The target is carbon monoxide dehydrogenase subunit G, from bacteria.

Target sequence: MQHASRSPMKLSGAYRFDVPRARLWQTLMDTSVVGSCIPGVSAFTPLGGDRYEIELSVRVGIVSGSYKGTLAITDAVEPESYRMTVEGSGARTEIRGSGSLALADDDEGTELSFEGDVQVTGVLARVGQRLMGTVAKSQIDRFFDCLRAKAAEG

Starting minibinder: SFEFELDLSDEDRKIVRDILKDVFGDSDDPEVEIDFDNLRFRINGDDTFEELRADFAPLLIFIGLAYNISDEVIDSIFRQFMEQLTAYFASQ

A model of the two together, with the target as the first chain:
Amino acid sequence: MQHASRSPMKLSGAYRFDVPRARLWQTLMDTSVVGSCIPGVSAFTPLGGDRYEIELSVRVGIVSGSYKGTLAITDAVEPESYRMTVEGSGARTEIRGSGSLALADDDEGTELSFEGDVQVTGVLARVGQRLMGTVAKSQIDRFFDCLRAKAAEG
Amino acid sequence: SFEFELDLSDEDRKIVRDILKDVFGDSDDPEVEIDFDNLRFRINGDDTFEELRADFAPLLIFIGLAYNISDEVIDSIFRQFMEQLTAYFASQ
Repeated sequence: MQHASRSPMKLSGAYRFDVPRARLWQTLMDTSVVGSCIPGVSAFTPLGGDRYEIELSVRVGIVSGSYKGTLAITDAVEPESYRMTVEGSGARTEIRGSGSLALADDDEGTELSFEGDVQVTGVLARVGQRLMGTVAKSQIDRFFDCLRAKAAEG
Repeated sequence: SFEFELDLSDEDRKIVRDILKDVFGDSDDPEVEIDFDNLRFRINGDDTFEELRADFAPLLIFIGLAYNISDEVIDSIFRQFMEQLTAYFASQ
């Protein structure tokens, strides 16, 4: 079975946080907090130079898979914005993505917005873009819901 | 070519059929033929045992993440796939 590839998929979202931008920025840069909020994470390791290695272990019923990737943060302007790139692979799937994240004051809190492009190749590229986008958005929502709780604890 | 089918309850067949149509309904991959109504699959080509297993697992994980489908149904599908895959390669 040959592996397929697809055109980049656009992703975007906006999330409200009840903490000031500086607090949210600190939370976003806290490796321990961020790693704990990635669904399925088994390791989130600083590599130096605002780069991180990510390992995921996903299980559904008796079926499991492992995924490994890197995240790089660039062009950071604290506490306003940064750009990111991700490269990952596992279970005969490869993912490459890039995007940006911005924080804006919203009353006493913060609105976080992001936008980016993701390219998927390999086995999962056969899945329709609508469904892949729906699943990606669900995982991102879970991440930011977790992050919201963590930011409020400080 | 490797052929397999899934034996599920009538209720689970409807759920799985609809999911597979949603996931693969627009696919025109000539190497994979899917009979959605009968849950029968034909995978053409020279894939090995490990390649077929390695391709199937991530698709099933994705389905489990994308849909509210029980772990019991996921387990049944995976076990049926692995049983038929094993039998196919034992007969080669």

All structures and binding effects described here came from computation, not from measurement.

## Variant 1

A54->T, A66->G and D75->S gave a predicted gain and were carried forward. The smaller S75 kept aspartate's hydrogen bond to the backbone of target I62, so that bond needed no charge. T54 and G66 only grazed the target, and no single mutation could be credited.

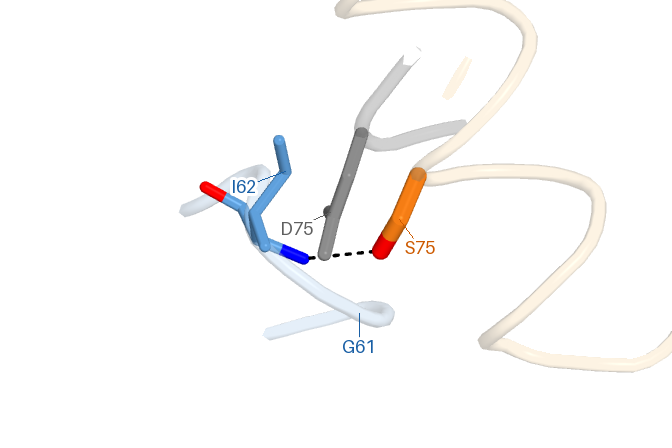
D75->S beside target G61 and I62, with the old side chain gray, the new one orange and target residues blue. The close-ups each come from a single predicted structure, whose polar contacts are dashed; only those that persist from model to model count as bonds in the text.

## Variant 2

With L59->D and F62->L, predicted binding was far weaker, and no reliable placement emerged. F62 had lain against target L124, L131, M132 and V135. Shrinking it, or putting a charge near this nonpolar patch, may have undermined the interface.

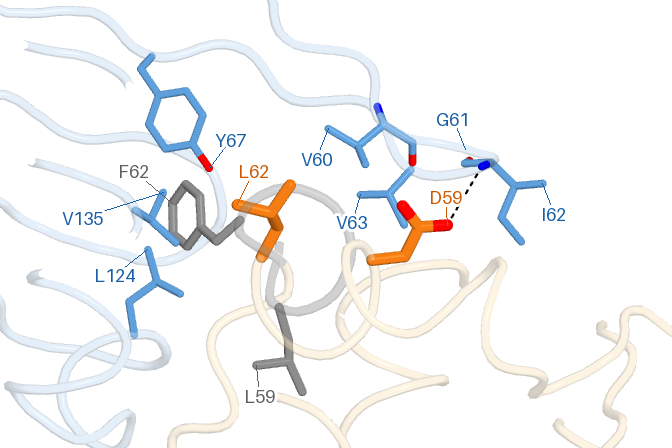
F62->L and L59->D with target residues including V63, L124 and V135.

## Variant 3

D29->E, L60->M and I74->K ranked far worse, leaving the binding geometry uncertain. Binder D29 had formed a salt bridge with target R126, and L60 had only brushed V63. I74 had rested on target V60, plausibly a poor neighbor for charged lysine.

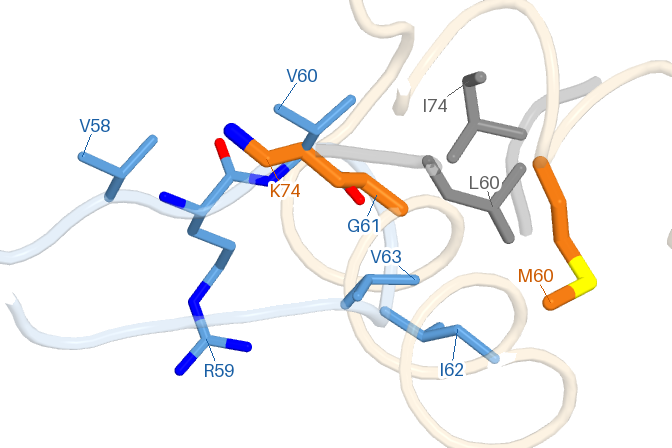
I74->K and L60->M, laid onto the earlier design's pose, beside target V58 to V63.

## Variant 4

L65->V with I74->F was far less likely to bind, by the model, which could not place it with confidence. L65 had reached target V58, V60 and V135, and I74 had also met V60. A shorter chain beside a bulkier ring may have spoiled that shared fit.

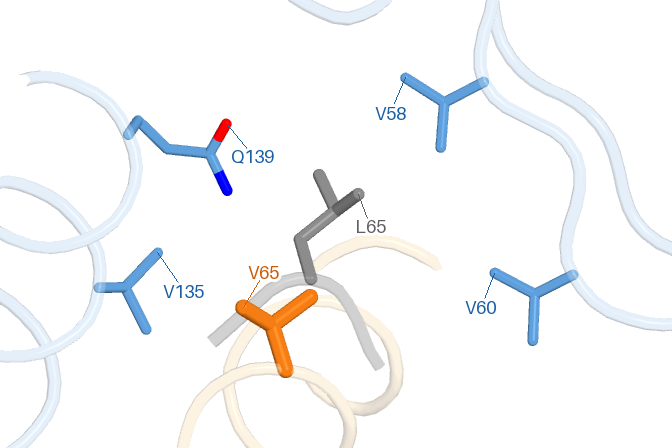
L65->V with target V58, V60, V135 and Q139.

## Variant 5

P58->T and T86->D ranked better, and both were kept. Proline had touched target L124, while threonine reached V123 as well and may have suited the binder's helix better. Binder E51 also gained a salt bridge to target R92. Position 86 made no lasting contact in either form, so T58 was the likelier, though unproven, cause.

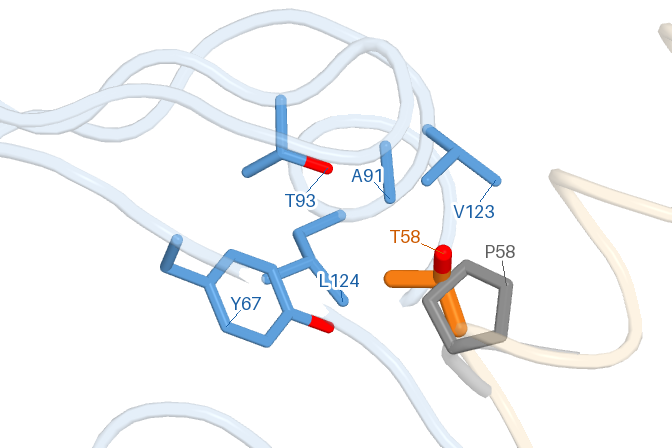
P58->T with target residues including A91, V123 and L124.

## Variant 6

E3->S and E31->D left predicted binding about the same and were not kept. Position 3 stayed out of the interface. The shorter D31 lost glutamate's salt bridge to target R126, suggesting that this pairing was dispensable.

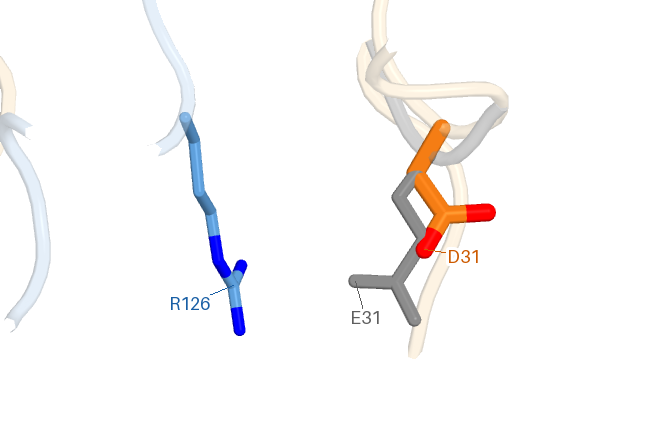
E31->D near target R126.

## Variant 7

D22->Q, V23->F and L65->N brought a large predicted loss. Neutral Q22 gave up the salt bridge to target R130. F23 met the same target residues as valine, V127 and L131, with more bulk. Polar N65 only skimmed target V58, where leucine had sat firmly, so lost nonpolar contact may have contributed.

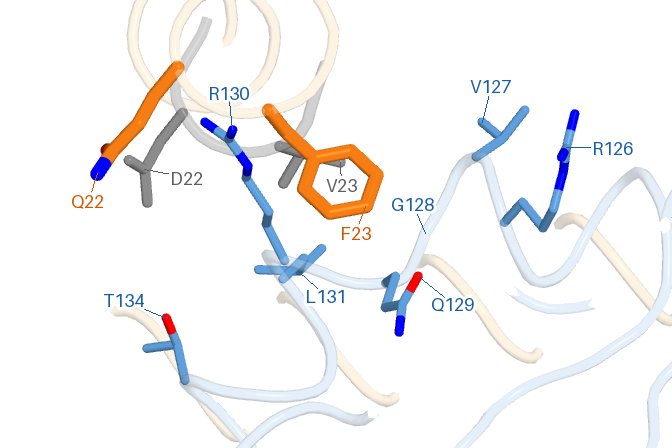
V23->F and D22->Q beside target residues including V127, R130 and L131.

## Variant 8

D22->Y with D29->I ranked about level with the best design so far, which stayed in place. Both salt bridges vanished, but Y22 lay against target R130 and hydrogen-bonded through its backbone, while I29 touched R126 and V127. Contact with the arginines' long side chains may have substituted for charge pairing.

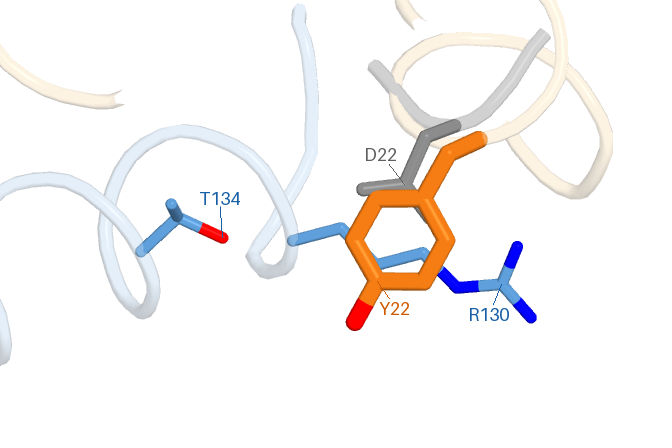
D22->Y with target R130 and T134.

## Variant 9

Predicted binding hardly changed with E51->D, L65->I and D71->N, and they were set aside. D51 retained the salt bridge to target R92, and I65 preserved nonpolar contact with V58. N71 stayed against target V60 and G61 but lost the hydrogen bond to the G61 backbone, at no evident net cost.

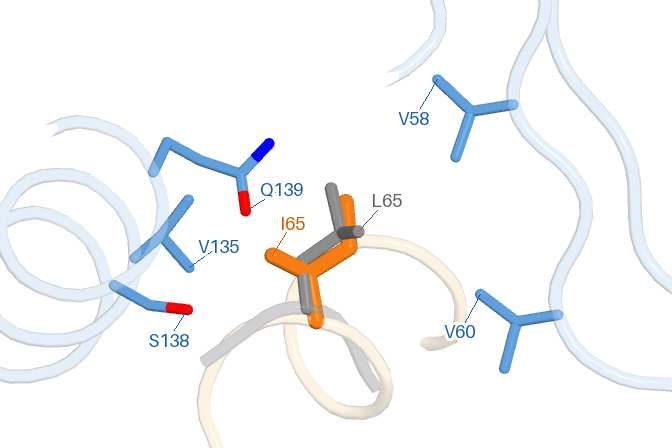
L65->I with target V58, V60, V135, S138 and Q139.

## Variant 10

E51->Q, T54->Y and Y67->L produced no clear predicted change and were not adopted. Q51 and Y54 both touched target R92, whose salt bridge passed from binder position 51 to D47, perhaps compensating. Binder L67 remained against the target's helix, meeting L131 instead of T134.

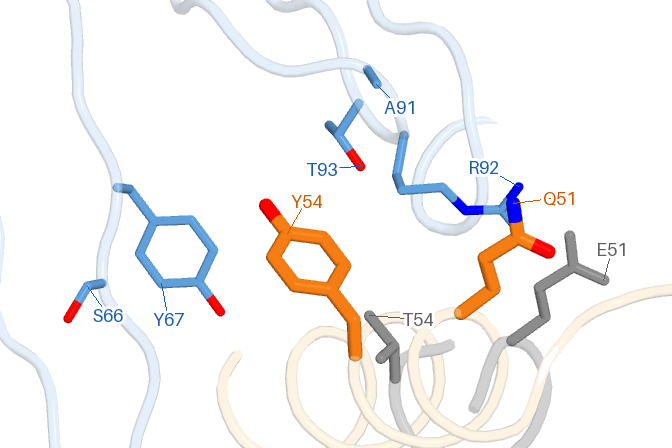
T54->Y and E51->Q near target residues including A91, R92 and T93.

## Variant 11

The variant with V23->L, D26->E and F78->L was expected to be a weaker binder. E26 lost aspartate's salt bridge to target R130, but that bridge had also disappeared in variants that ranked level. L23 and L78 kept their predecessors' partners, so the contacts did not explain the loss well.

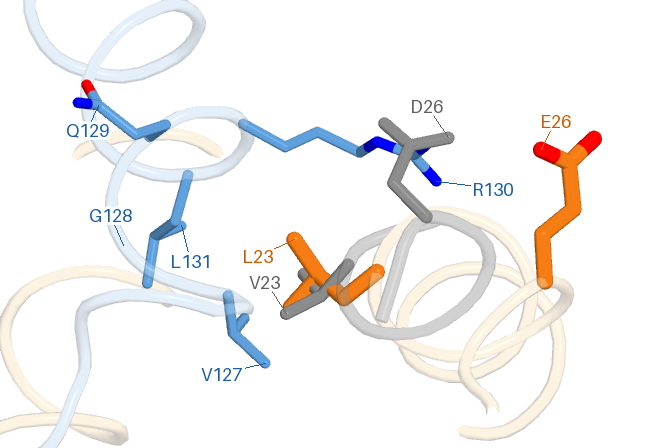
V23->L and D26->E beside target V127 to L131.

## Variant 12

T58->L, L59->M and S75->I ranked far worse. L58 traded target V123 for Y67 and A91, while M59, like leucine, made only glancing contact. I75 still touched target I62 but had no hydroxyl to bond with its backbone. That loss, or the added bulk, may have unsettled the fit.

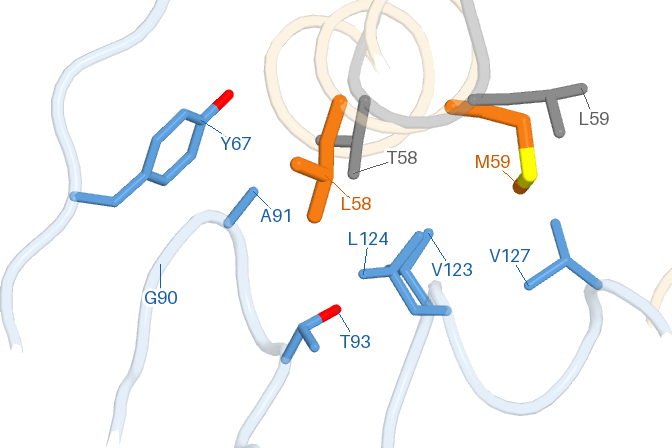
T58->L and L59->M with target residues including Y67, A91, V123 and L124.

## Variant 13

Predicted binding was stronger with V23->A, G25->A and V73->I, which all joined the best design so far. A23 kept target L131 but released V127, and A25 added contact with R130. Binder D26 exchanged its salt bridge for hydrogen bonds to the backbone of target Q129 and R130. I73 stayed clear of the target. A smaller residue at 23 may have let the neighboring loop settle closer, consistent with the poorer variants containing leucine or phenylalanine there.

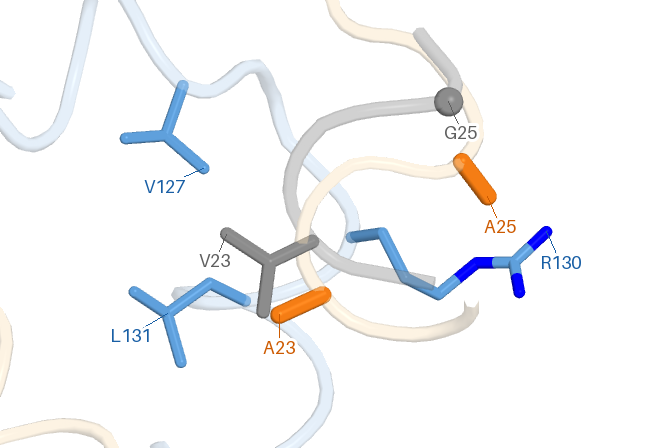
V23->A and G25->A with target V127, R130 and L131.

## Variant 14

L59->V and I74->L ranked much as before and were not retained. V59 touched target V123, where leucine had only grazed V127 and L131, and L74 maintained contact with target V60. Both sites apparently tolerated a similar branched, nonpolar side chain.

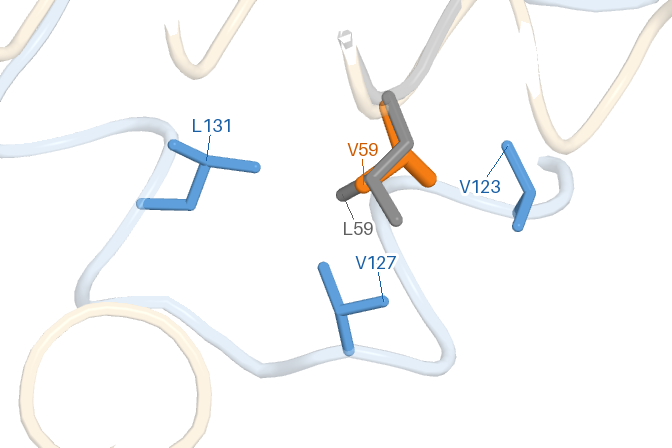
L59->V with target V123, V127 and L131.

## Variant 15

A large predicted loss followed L60->Y and Y67->S. Binder Y60 gained a hydrogen bond to the backbone of target V60 and contact with V60 and V63. S67, however, lost tyrosine's hold on target L131 and T134. The new bond may not have repaid the lost surface, or the ring at 60 may have shifted the binder.

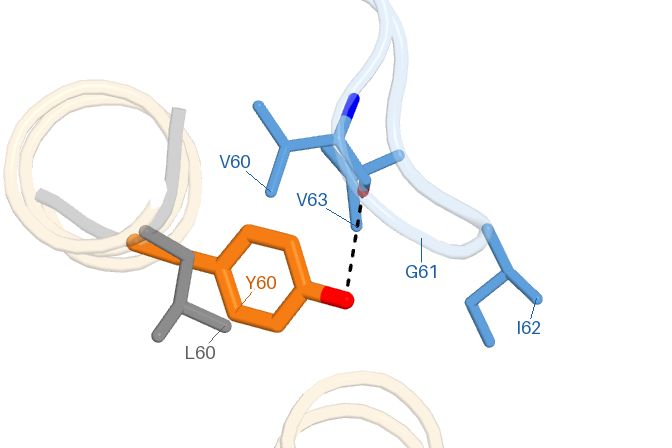
L60->Y beside target V60, G61, I62 and V63.

## Variant 16

F62->M with G66->H was less likely to bind, by the model. M62 kept phenylalanine's partners, and H66 pressed against target L131, T134 and V135, but binder D26 lost its hydrogen bond to Q129. Flexible methionine may have filled the patch less well, or histidine may have crowded the helix.

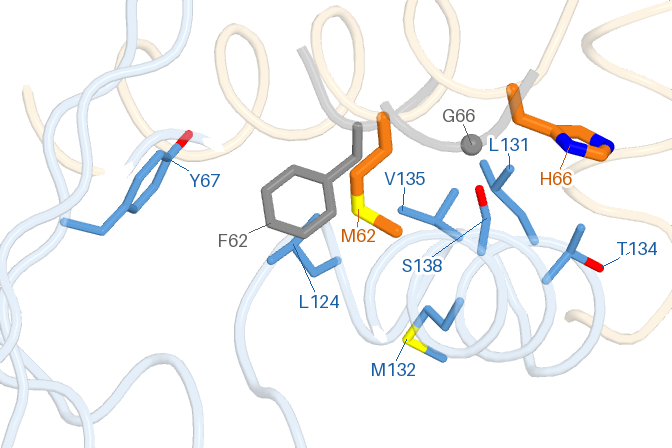
F62->M and G66->H with target residues including L124, L131, M132 and V135.

## Variant 17

F24->R and D71->W made predicted binding far weaker. R24 lost phenylalanine's contact with target V127 and brought positive charge toward an arginine-rich stretch. W71 hardly reached target G61 and lost the backbone hydrogen bond. Since asparagine had shed that bond without apparent harm, tryptophan's bulk or the loss of F24 seemed likelier causes.

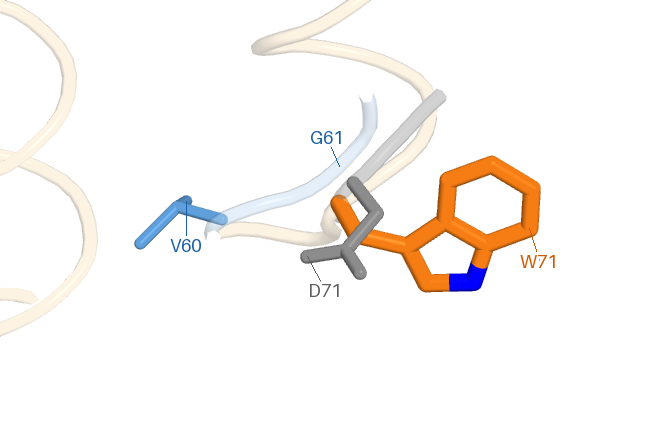
D71->W beside target V60 and G61.

## The final design

Variant 13 was the best overall, ranking far better than the start with a confidently predicted interface. It carried V23->A, G25->A, A54->T, P58->T, A66->G, V73->I, D75->S and T86->D.

Final sequence: SFEFELDLSDEDRKIVRDILKDAFADSDDPEVEIDFDNLRFRINGDDTFEELRTDFATLLIFIGLGYNISDEIISSIFRQFMEQLDAYFASQ

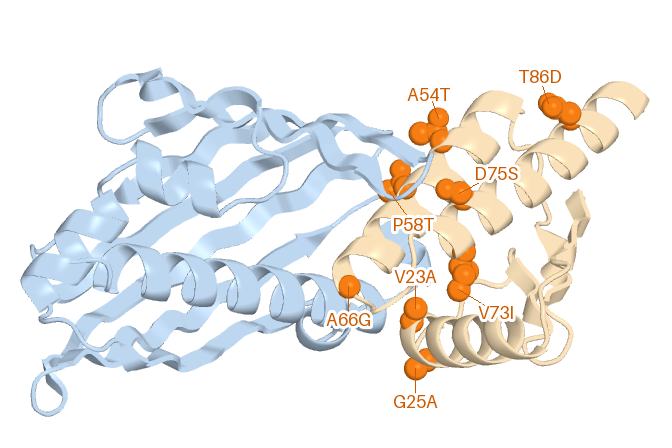
The final complex, with the target pale blue, the binder pale orange and side chains that differ from the start as orange spheres.

## What the target wants

The predictions favored nonpolar cover for two target surfaces. On the helical patch around L124, V127, L131, M132 and V135, that meant phenylalanine at binder positions 62 and 24, with tyrosine or leucine at 67. Along target V58 to V63, it meant I61, F78, and leucine or isoleucine at 65 and 74.

Small side chains were favored nearby: alanine at binder 23 and 25, threonine at 58 and glycine at 66. Binder S75 and D26 supplied hydrogen bonds to the target's backbone. Acidic residues complemented target R92, R126 and R130, although several salt bridges appeared replaceable.

The predictions disfavored variants with charge at binder 24, 59 or 74, short polar residues at 65 or 67, replacements for F62, or added bulk at 23, 58, 60, 66, 71 or 75. Because mutations were always tried together, each of these preferences remained an inference.